# Side-chain replacements in a minibinder against toxin HicA

The target is toxin HicA from Acidobacteriota.

Target sequence: MVPARELIRFLLRHGYRKVRQAGSHLILEHPTRKPLVIPVHAGDLPKGLFLKILKDADFTLEDFRRD

Starting binder sequence: SEEEEERAIERALRRILSPREFRVVKRYPDAGREYVNMERIKGSSPRMRRFFRRFVRELARALEIEDPEEREVRIIELEAKLAEELKEEAAS

Predicted complex (target, then binder):
Amino acid sequence: MVPARELIRFLLRHGYRKVRQAGSHLILEHPTRKPLVIPVHAGDLPKGLFLKILKDADFTLEDFRRD
Amino acid sequence: SEEEEERAIERALRRILSPREFRVVKRYPDAGREYVNMERIKGSSPRMRRFFRRFVRELARALEIEDPEEREVRIIELEAKLAEELKEEAAS
């Protein structure tokens, strides 16, 4: 499990911006990367979903860990 | 009209919130509107009023966070918590 807030903070620091928030679903966009939908429920993401979101955003786990 | 409805929502919020709290929630008009609409449908609830005022005060504190990414993360968490609480109230 990975805290959603850590992933979101990383994405915001790497050029993503919040477009809107539909309750517990956060929509982020980036000028050159894929848009993302992130569930914010109760804070933690399953590891599989976390890795999928990083992959969709074209980041590696090493990119995330360096921050 | 849309303007008349917005003024009605603001009047309702001013009855609940201090002037400082109102200035904070005015920057987040969707949150204020959703709360007022829930109150119109489900009726007045001291628990929900306390919850909403706490949300507004926590939002005010979040706006003082210096790190812009941490500030935005905190606001995202607060909006999600409000949405979840309004959903639970509608289901009760």

All structures and changes in binding described here are computed predictions, unconfirmed by measurement.

## p.Glu69Gln

This mutant is predicted to bind far less well than the starting design. Glu69, in binder helix 5, rests against target Leu12 and Arg13, whereas the mutant cannot be placed reliably on the target. Glutamine keeps the size but drops the charge, suggesting that an acid matters beside Arg13.

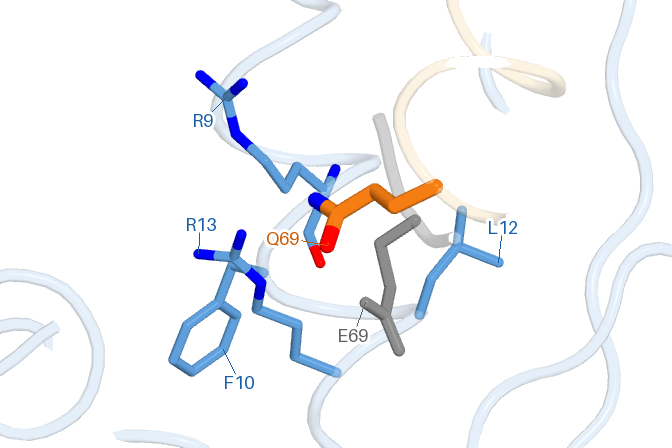
p.Glu69Gln overlaid on the earlier pose near target Leu12 and Arg13, with the old side chain gray, the new one orange and target residues blue. The close-ups each come from a single predicted structure, whose polar contacts are dashed; the text follows the consensus of the predictions, so the two can differ.

## p.Glu72Tyr, p.Glu79His and p.Glu84His

These replacements are expected to weaken the complex greatly. In binder helix 5, Glu72 and Glu79 form salt bridges with target Lys18, Glu72 also meets target Leu12, and Glu84 grazes the target loops. The mutant has no dependable binding mode. Lost charge pairing may contribute, but no single replacement can be blamed.

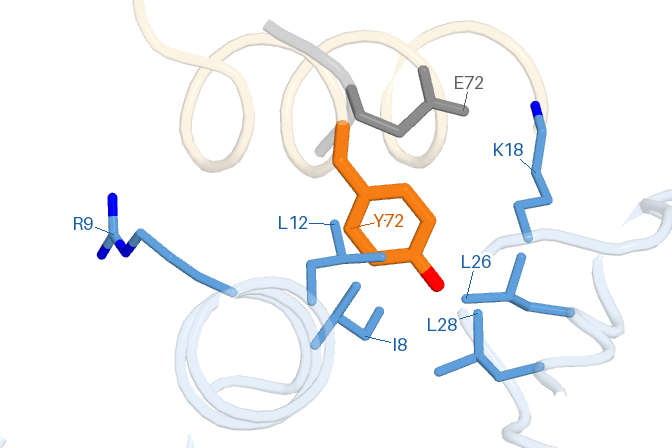
p.Glu72Tyr overlaid on the earlier pose near target Leu12, Lys18 and Leu26.

## p.Glu69Trp

Tryptophan here sharply lowers predicted affinity. The glutamate's contacts with target Leu12 and Arg13 give way to an uncertain placement. Neither a similar-sized amide nor a large aromatic ring substitutes well, so the missing negative charge is the simplest shared explanation.

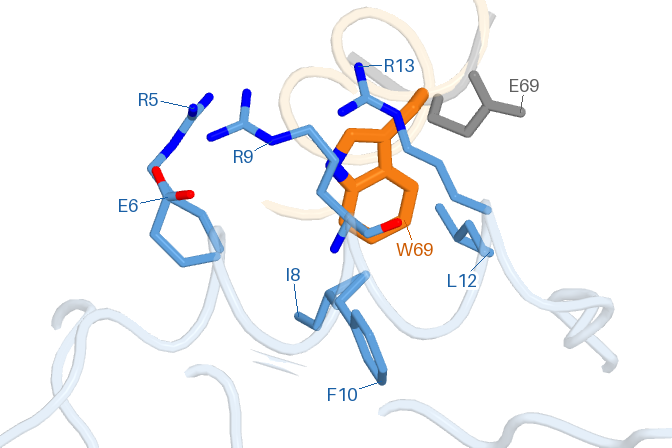
p.Glu69Trp overlaid on the earlier pose near target Arg9, Leu12 and Arg13.

## p.Glu34Asp, p.Glu64Arg and p.Glu79Thr

This mutant's modelled binding is stronger than the starting design's, and it becomes the current lead. In binder helix 3, Asp34 hydrogen-bonds to the backbone of target Gly23, where the longer glutamate has no lasting contact. Thr79 trades the salt bridge with target Lys18 for contact with target Gln21. Binder position 64, in helix 4, engages the target in neither form. The new contacts may explain the gain, but the replacements are not tested separately.

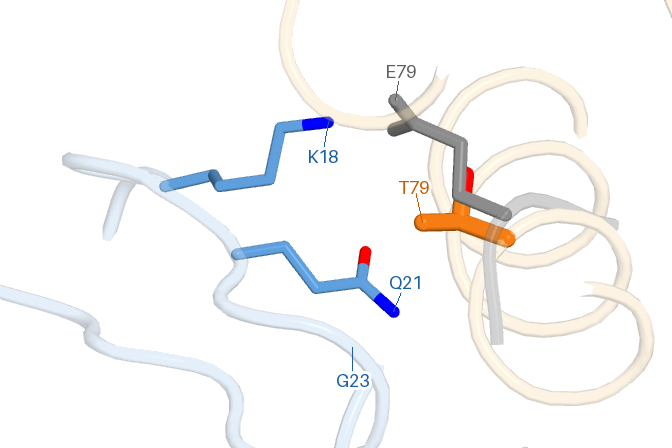
p.Glu79Thr with target Lys18, Gln21 and Gly23.

## p.Ala80Gln

Predicted affinity falls far below that of the current lead. Ala80, in binder helix 5, lightly brushes target Gln21, Gly23, Ser24 and Val40; with glutamine, no reliable pose emerges. The helix probably lies too close to the target here to admit a long polar side chain.

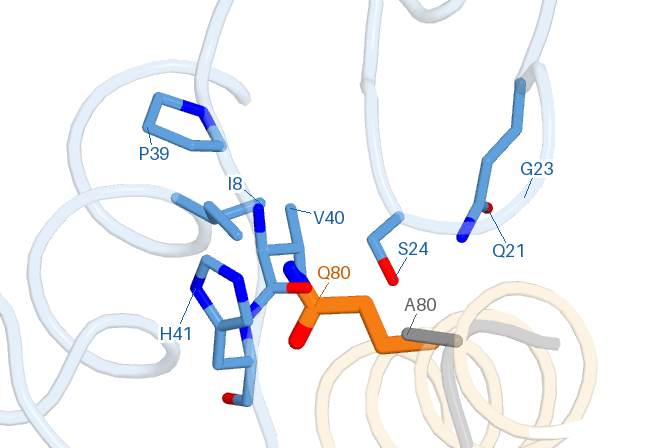
p.Ala80Gln overlaid on the earlier pose near target Gln21, Ser24 and Val40.

## p.Asp30Pro

This mutant is thought to be less able to bind than the current lead. Asp30, in binder helix 3, lies against target Arg20 and Gln21 and hydrogen-bonds to the Gln21 backbone. Proline, whose ring offers no hydrogen-bonding group, keeps none of this, which plausibly explains the decline. Binder Glu84 also loses a hydrogen bond to target Ser24.

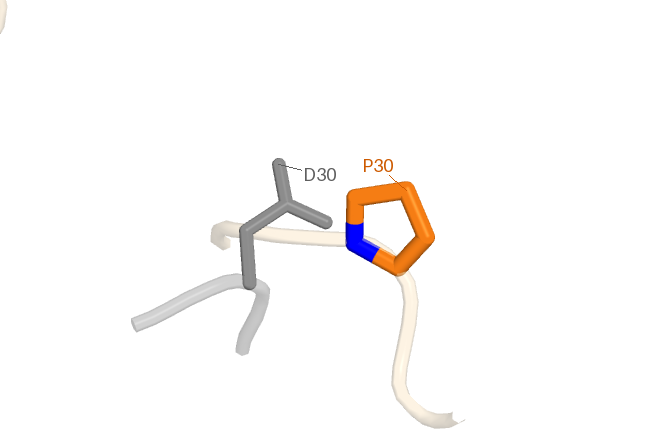
p.Asp30Pro, with the old binder overlaid on the new pose and no target residue close enough to draw.

## p.Arg40Lys

This replacement is expected to strengthen the complex, and it joins the current lead. Neither side chain at this position in binder helix 3 holds a contact with the target. However, binder Asp30, in the same helix, gains a salt bridge with target Lys18, so the benefit may be indirect.

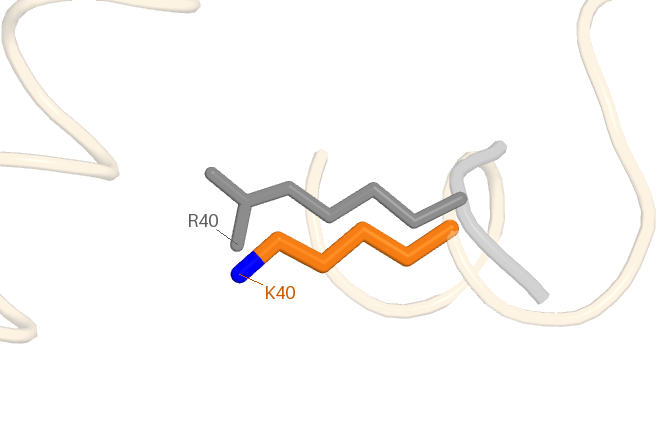
p.Arg40Lys, with no target residue close enough to draw.

## p.Asp30Gln

Glutamine here greatly weakens predicted affinity. It retains neither the aspartate's salt bridge with target Lys18 nor its contacts with target Arg20 and Gln21, and binder Asp34 loses its hydrogen bond to target Gly23. Together with the proline result, this suggests that a short acid suits this basic strand region.

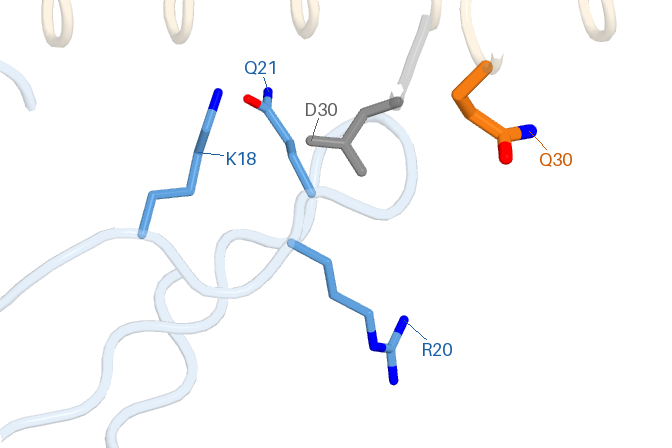
p.Asp30Gln with target Lys18, Arg20 and Gln21.

## p.Asp67Trp, p.Glu70Asp and p.Val73Trp

Modelled binding for this mutant is much weaker than for the current lead. Binder Asp67, in a loop, pairs with target Arg13. In binder helix 5, Glu70 pairs with target Arg5 and Arg9, while Val73 nestles against those arginines and target Ile8. The mutant has no trustworthy pose. Crowding and lost charge pairing are both plausible, and their effects cannot be separated.

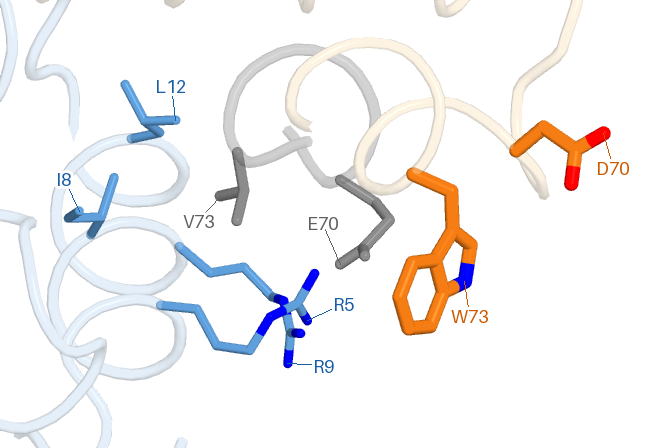
p.Val73Trp and p.Glu70Asp overlaid on the earlier pose near target Arg5, Ile8, Arg9 and Leu12.

## p.Asp67Arg

Predicted affinity drops steeply. The salt bridge with target Arg13 disappears, and the new arginine finds no stable partner, probably because like charges repel. Binder Glu70 gains packing against target Arg9, but binder Asp30 loses its salt bridge with target Lys18.

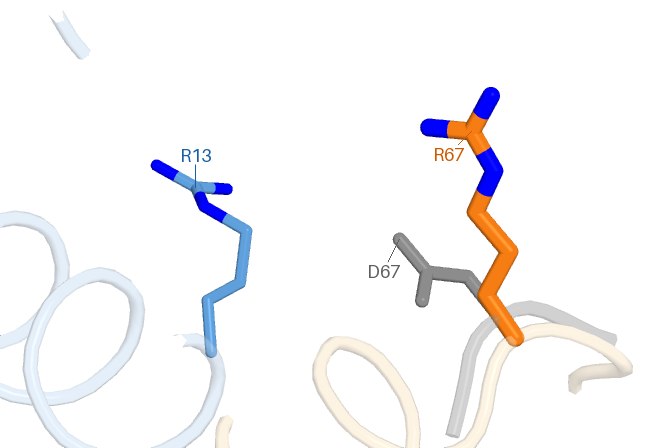
p.Asp67Arg with target Arg13.

## p.Ile75Thr

This mutant is predicted to bind less well than the current lead. Ile75, in binder helix 5, only skims target Lys18, and threonine makes no lasting contact. Elsewhere, binder Glu69 gains a salt bridge with target Arg13 but leaves target Leu12, while binder Asp30 and Asp67 lose their salt bridges. The larger, nonpolar isoleucine may help hold the interface in position.

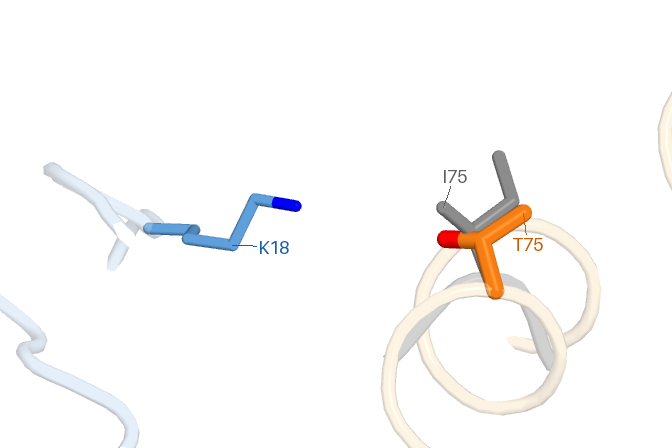
p.Ile75Thr with target Lys18.

## p.Glu84Phe

This replacement is expected to weaken the complex severely. Glu84, in binder helix 5, lies against target His41, whereas the mutant's placement is uncertain. A rigid aromatic ring may fit poorly against these polar loops, in keeping with the earlier mutant carrying His84, although that one has other changes too.

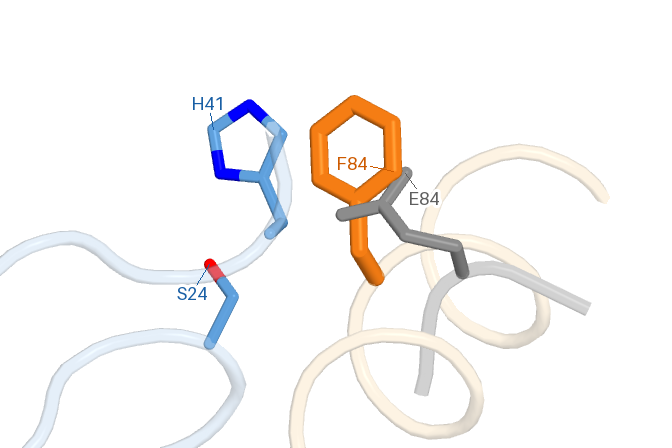
p.Glu84Phe with target Ser24 and His41.

## p.Ile76Asn

Asparagine here brings a large loss of predicted affinity. Ile76, in binder helix 5, sits among target Ile8, Lys18, Gln21, Leu26 and Val40, with a backbone hydrogen bond to Gln21. The mutant yields no credible pose. A smaller polar amide probably cannot fill this largely hydrophobic hollow.

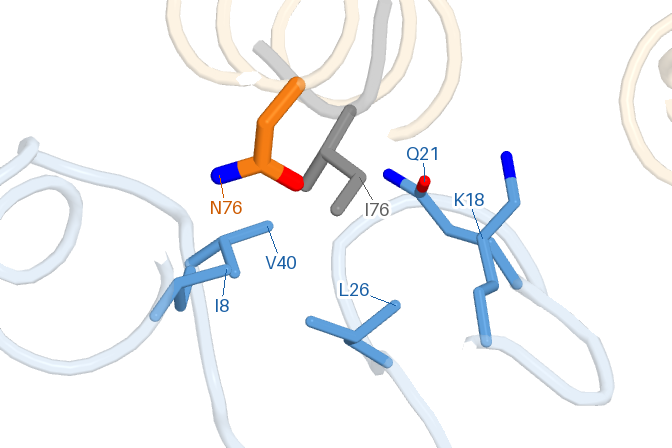
p.Ile76Asn overlaid on the earlier pose near target Ile8, Leu26 and Val40.

## p.Asp30Glu, p.Glu70Asp and p.Thr79Leu

This mutant's computed binding is far weaker than the current lead's. Binder Glu30 keeps only a glancing contact with target Gln21, Asp70 retains the salt bridge with target Arg9 but not Arg5, and Leu79 meets Gln21 as threonine does. Binder Asp34 and Asp67 also lose their polar links to the target. The acids keep their charge, so altered reach may matter, although no replacement is isolated.

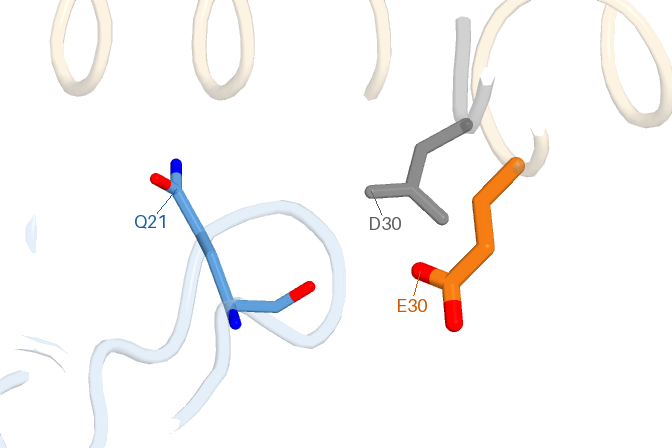
p.Asp30Glu near target Gln21, with the old binder overlaid on the new pose.

## p.Ala83Gly

Predicted affinity increases, and the replacement enters the current lead. Ala83, in binder helix 5, presses against target Gly23, which glycine only grazes, while binder Asp34 gains contact with target Ala22. Removing the methyl group may let this part of the target settle closer to binder helix 3.

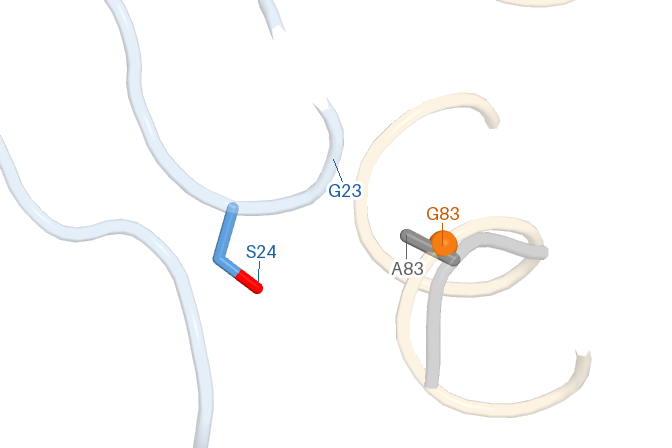
p.Ala83Gly with target Gly23 and Ser24.

## p.Val24Leu, p.Met38Ala and p.Pro46Arg

This mutant is thought to bind about as well as the current lead, and it is not carried forward. These positions, in binder helices 2, 3 and 4 respectively, make no persistent target contact before or after. Binder Asp34 loses its contact with target Ala22, apparently at little net cost.

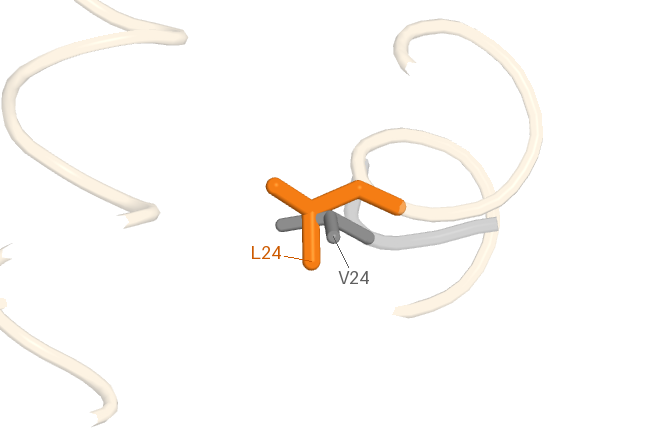
p.Val24Leu, with no target residue close enough to draw.

## p.Glu72Arg

This replacement is expected to weaken the complex drastically. Binder Glu72 touches target Leu12 and pairs with target Lys18; with arginine, the binder cannot be positioned reliably. Like the earlier tyrosine, arginine removes the acid and adds bulk, and it probably also repels the lysine.

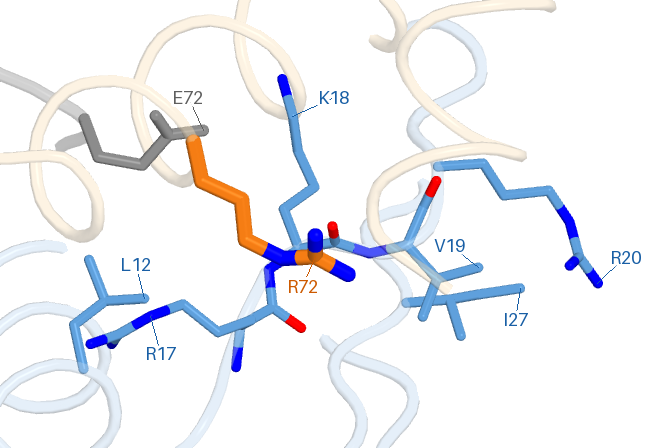
p.Glu72Arg overlaid on the earlier pose near target Leu12, Lys18 and Arg20.

## p.Ser44Arg

Arginine here markedly lowers predicted affinity. This binder loop position holds no target contact in either form, yet binder Asp30 loses its grip on target Lys18 and Arg20, and binder Asp34 leaves target Ala22. The contacts do not reveal how the loop exerts this effect.

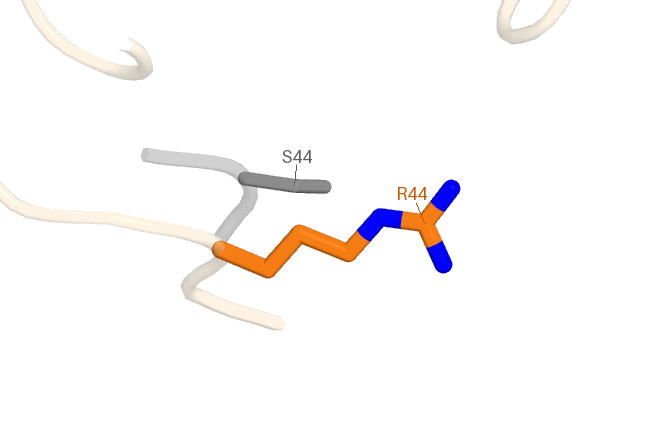
p.Ser44Arg, with no target residue close enough to draw.

## The overall best design

The best design carries p.Glu34Asp, p.Arg40Lys, p.Glu64Arg, p.Glu79Thr and p.Ala83Gly. It is predicted to bind far better than the starting design, and its interface is modelled with confidence.

Final binder sequence: SEEEEERAIERALRRILSPREFRVVKRYPDAGRDYVNMEKIKGSSPRMRRFFRRFVRELARALRIEDPEEREVRIIELTAKLGEELKEEAAS

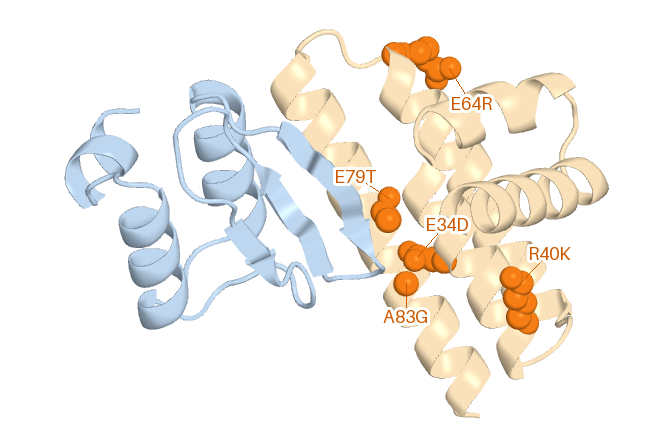
The whole final complex, with the target pale blue, the binder pale orange and the side chains that differ from the start as orange spheres.

## What HicA asks of a binder

The predictions favor a hydrophobic center ringed by acids. On binder helix 5, Ile76 fills the hollow around target Ile8, Leu26 and Val40, with Val73 alongside. Binder Glu69 lies by target Arg13, Glu70 and Glu77 pair with target Arg5, and Glu72 pairs with target Lys18. An acid is also preferred at binder position 67, although its salt bridge is not evident in the final model.

From binder helix 3, the short acids Asp30 and Asp34 reach the target stretch from Lys18 to Gly23, including its backbone. Near the target loops, the models favor a small alanine at binder position 80, glycine at 83 and a polar glutamate at 84, with Thr79 resting on target Gln21.

The predictions disfavor neutralizing the acids at binder positions 30 and 69, reversing the charge at 67 or 72, putting small polar residues at 75 or 76, and adding bulk at 80 or 84. Positions without target contacts also need care, since lysine at binder position 40 improves predicted binding while arginine at 44 greatly weakens it.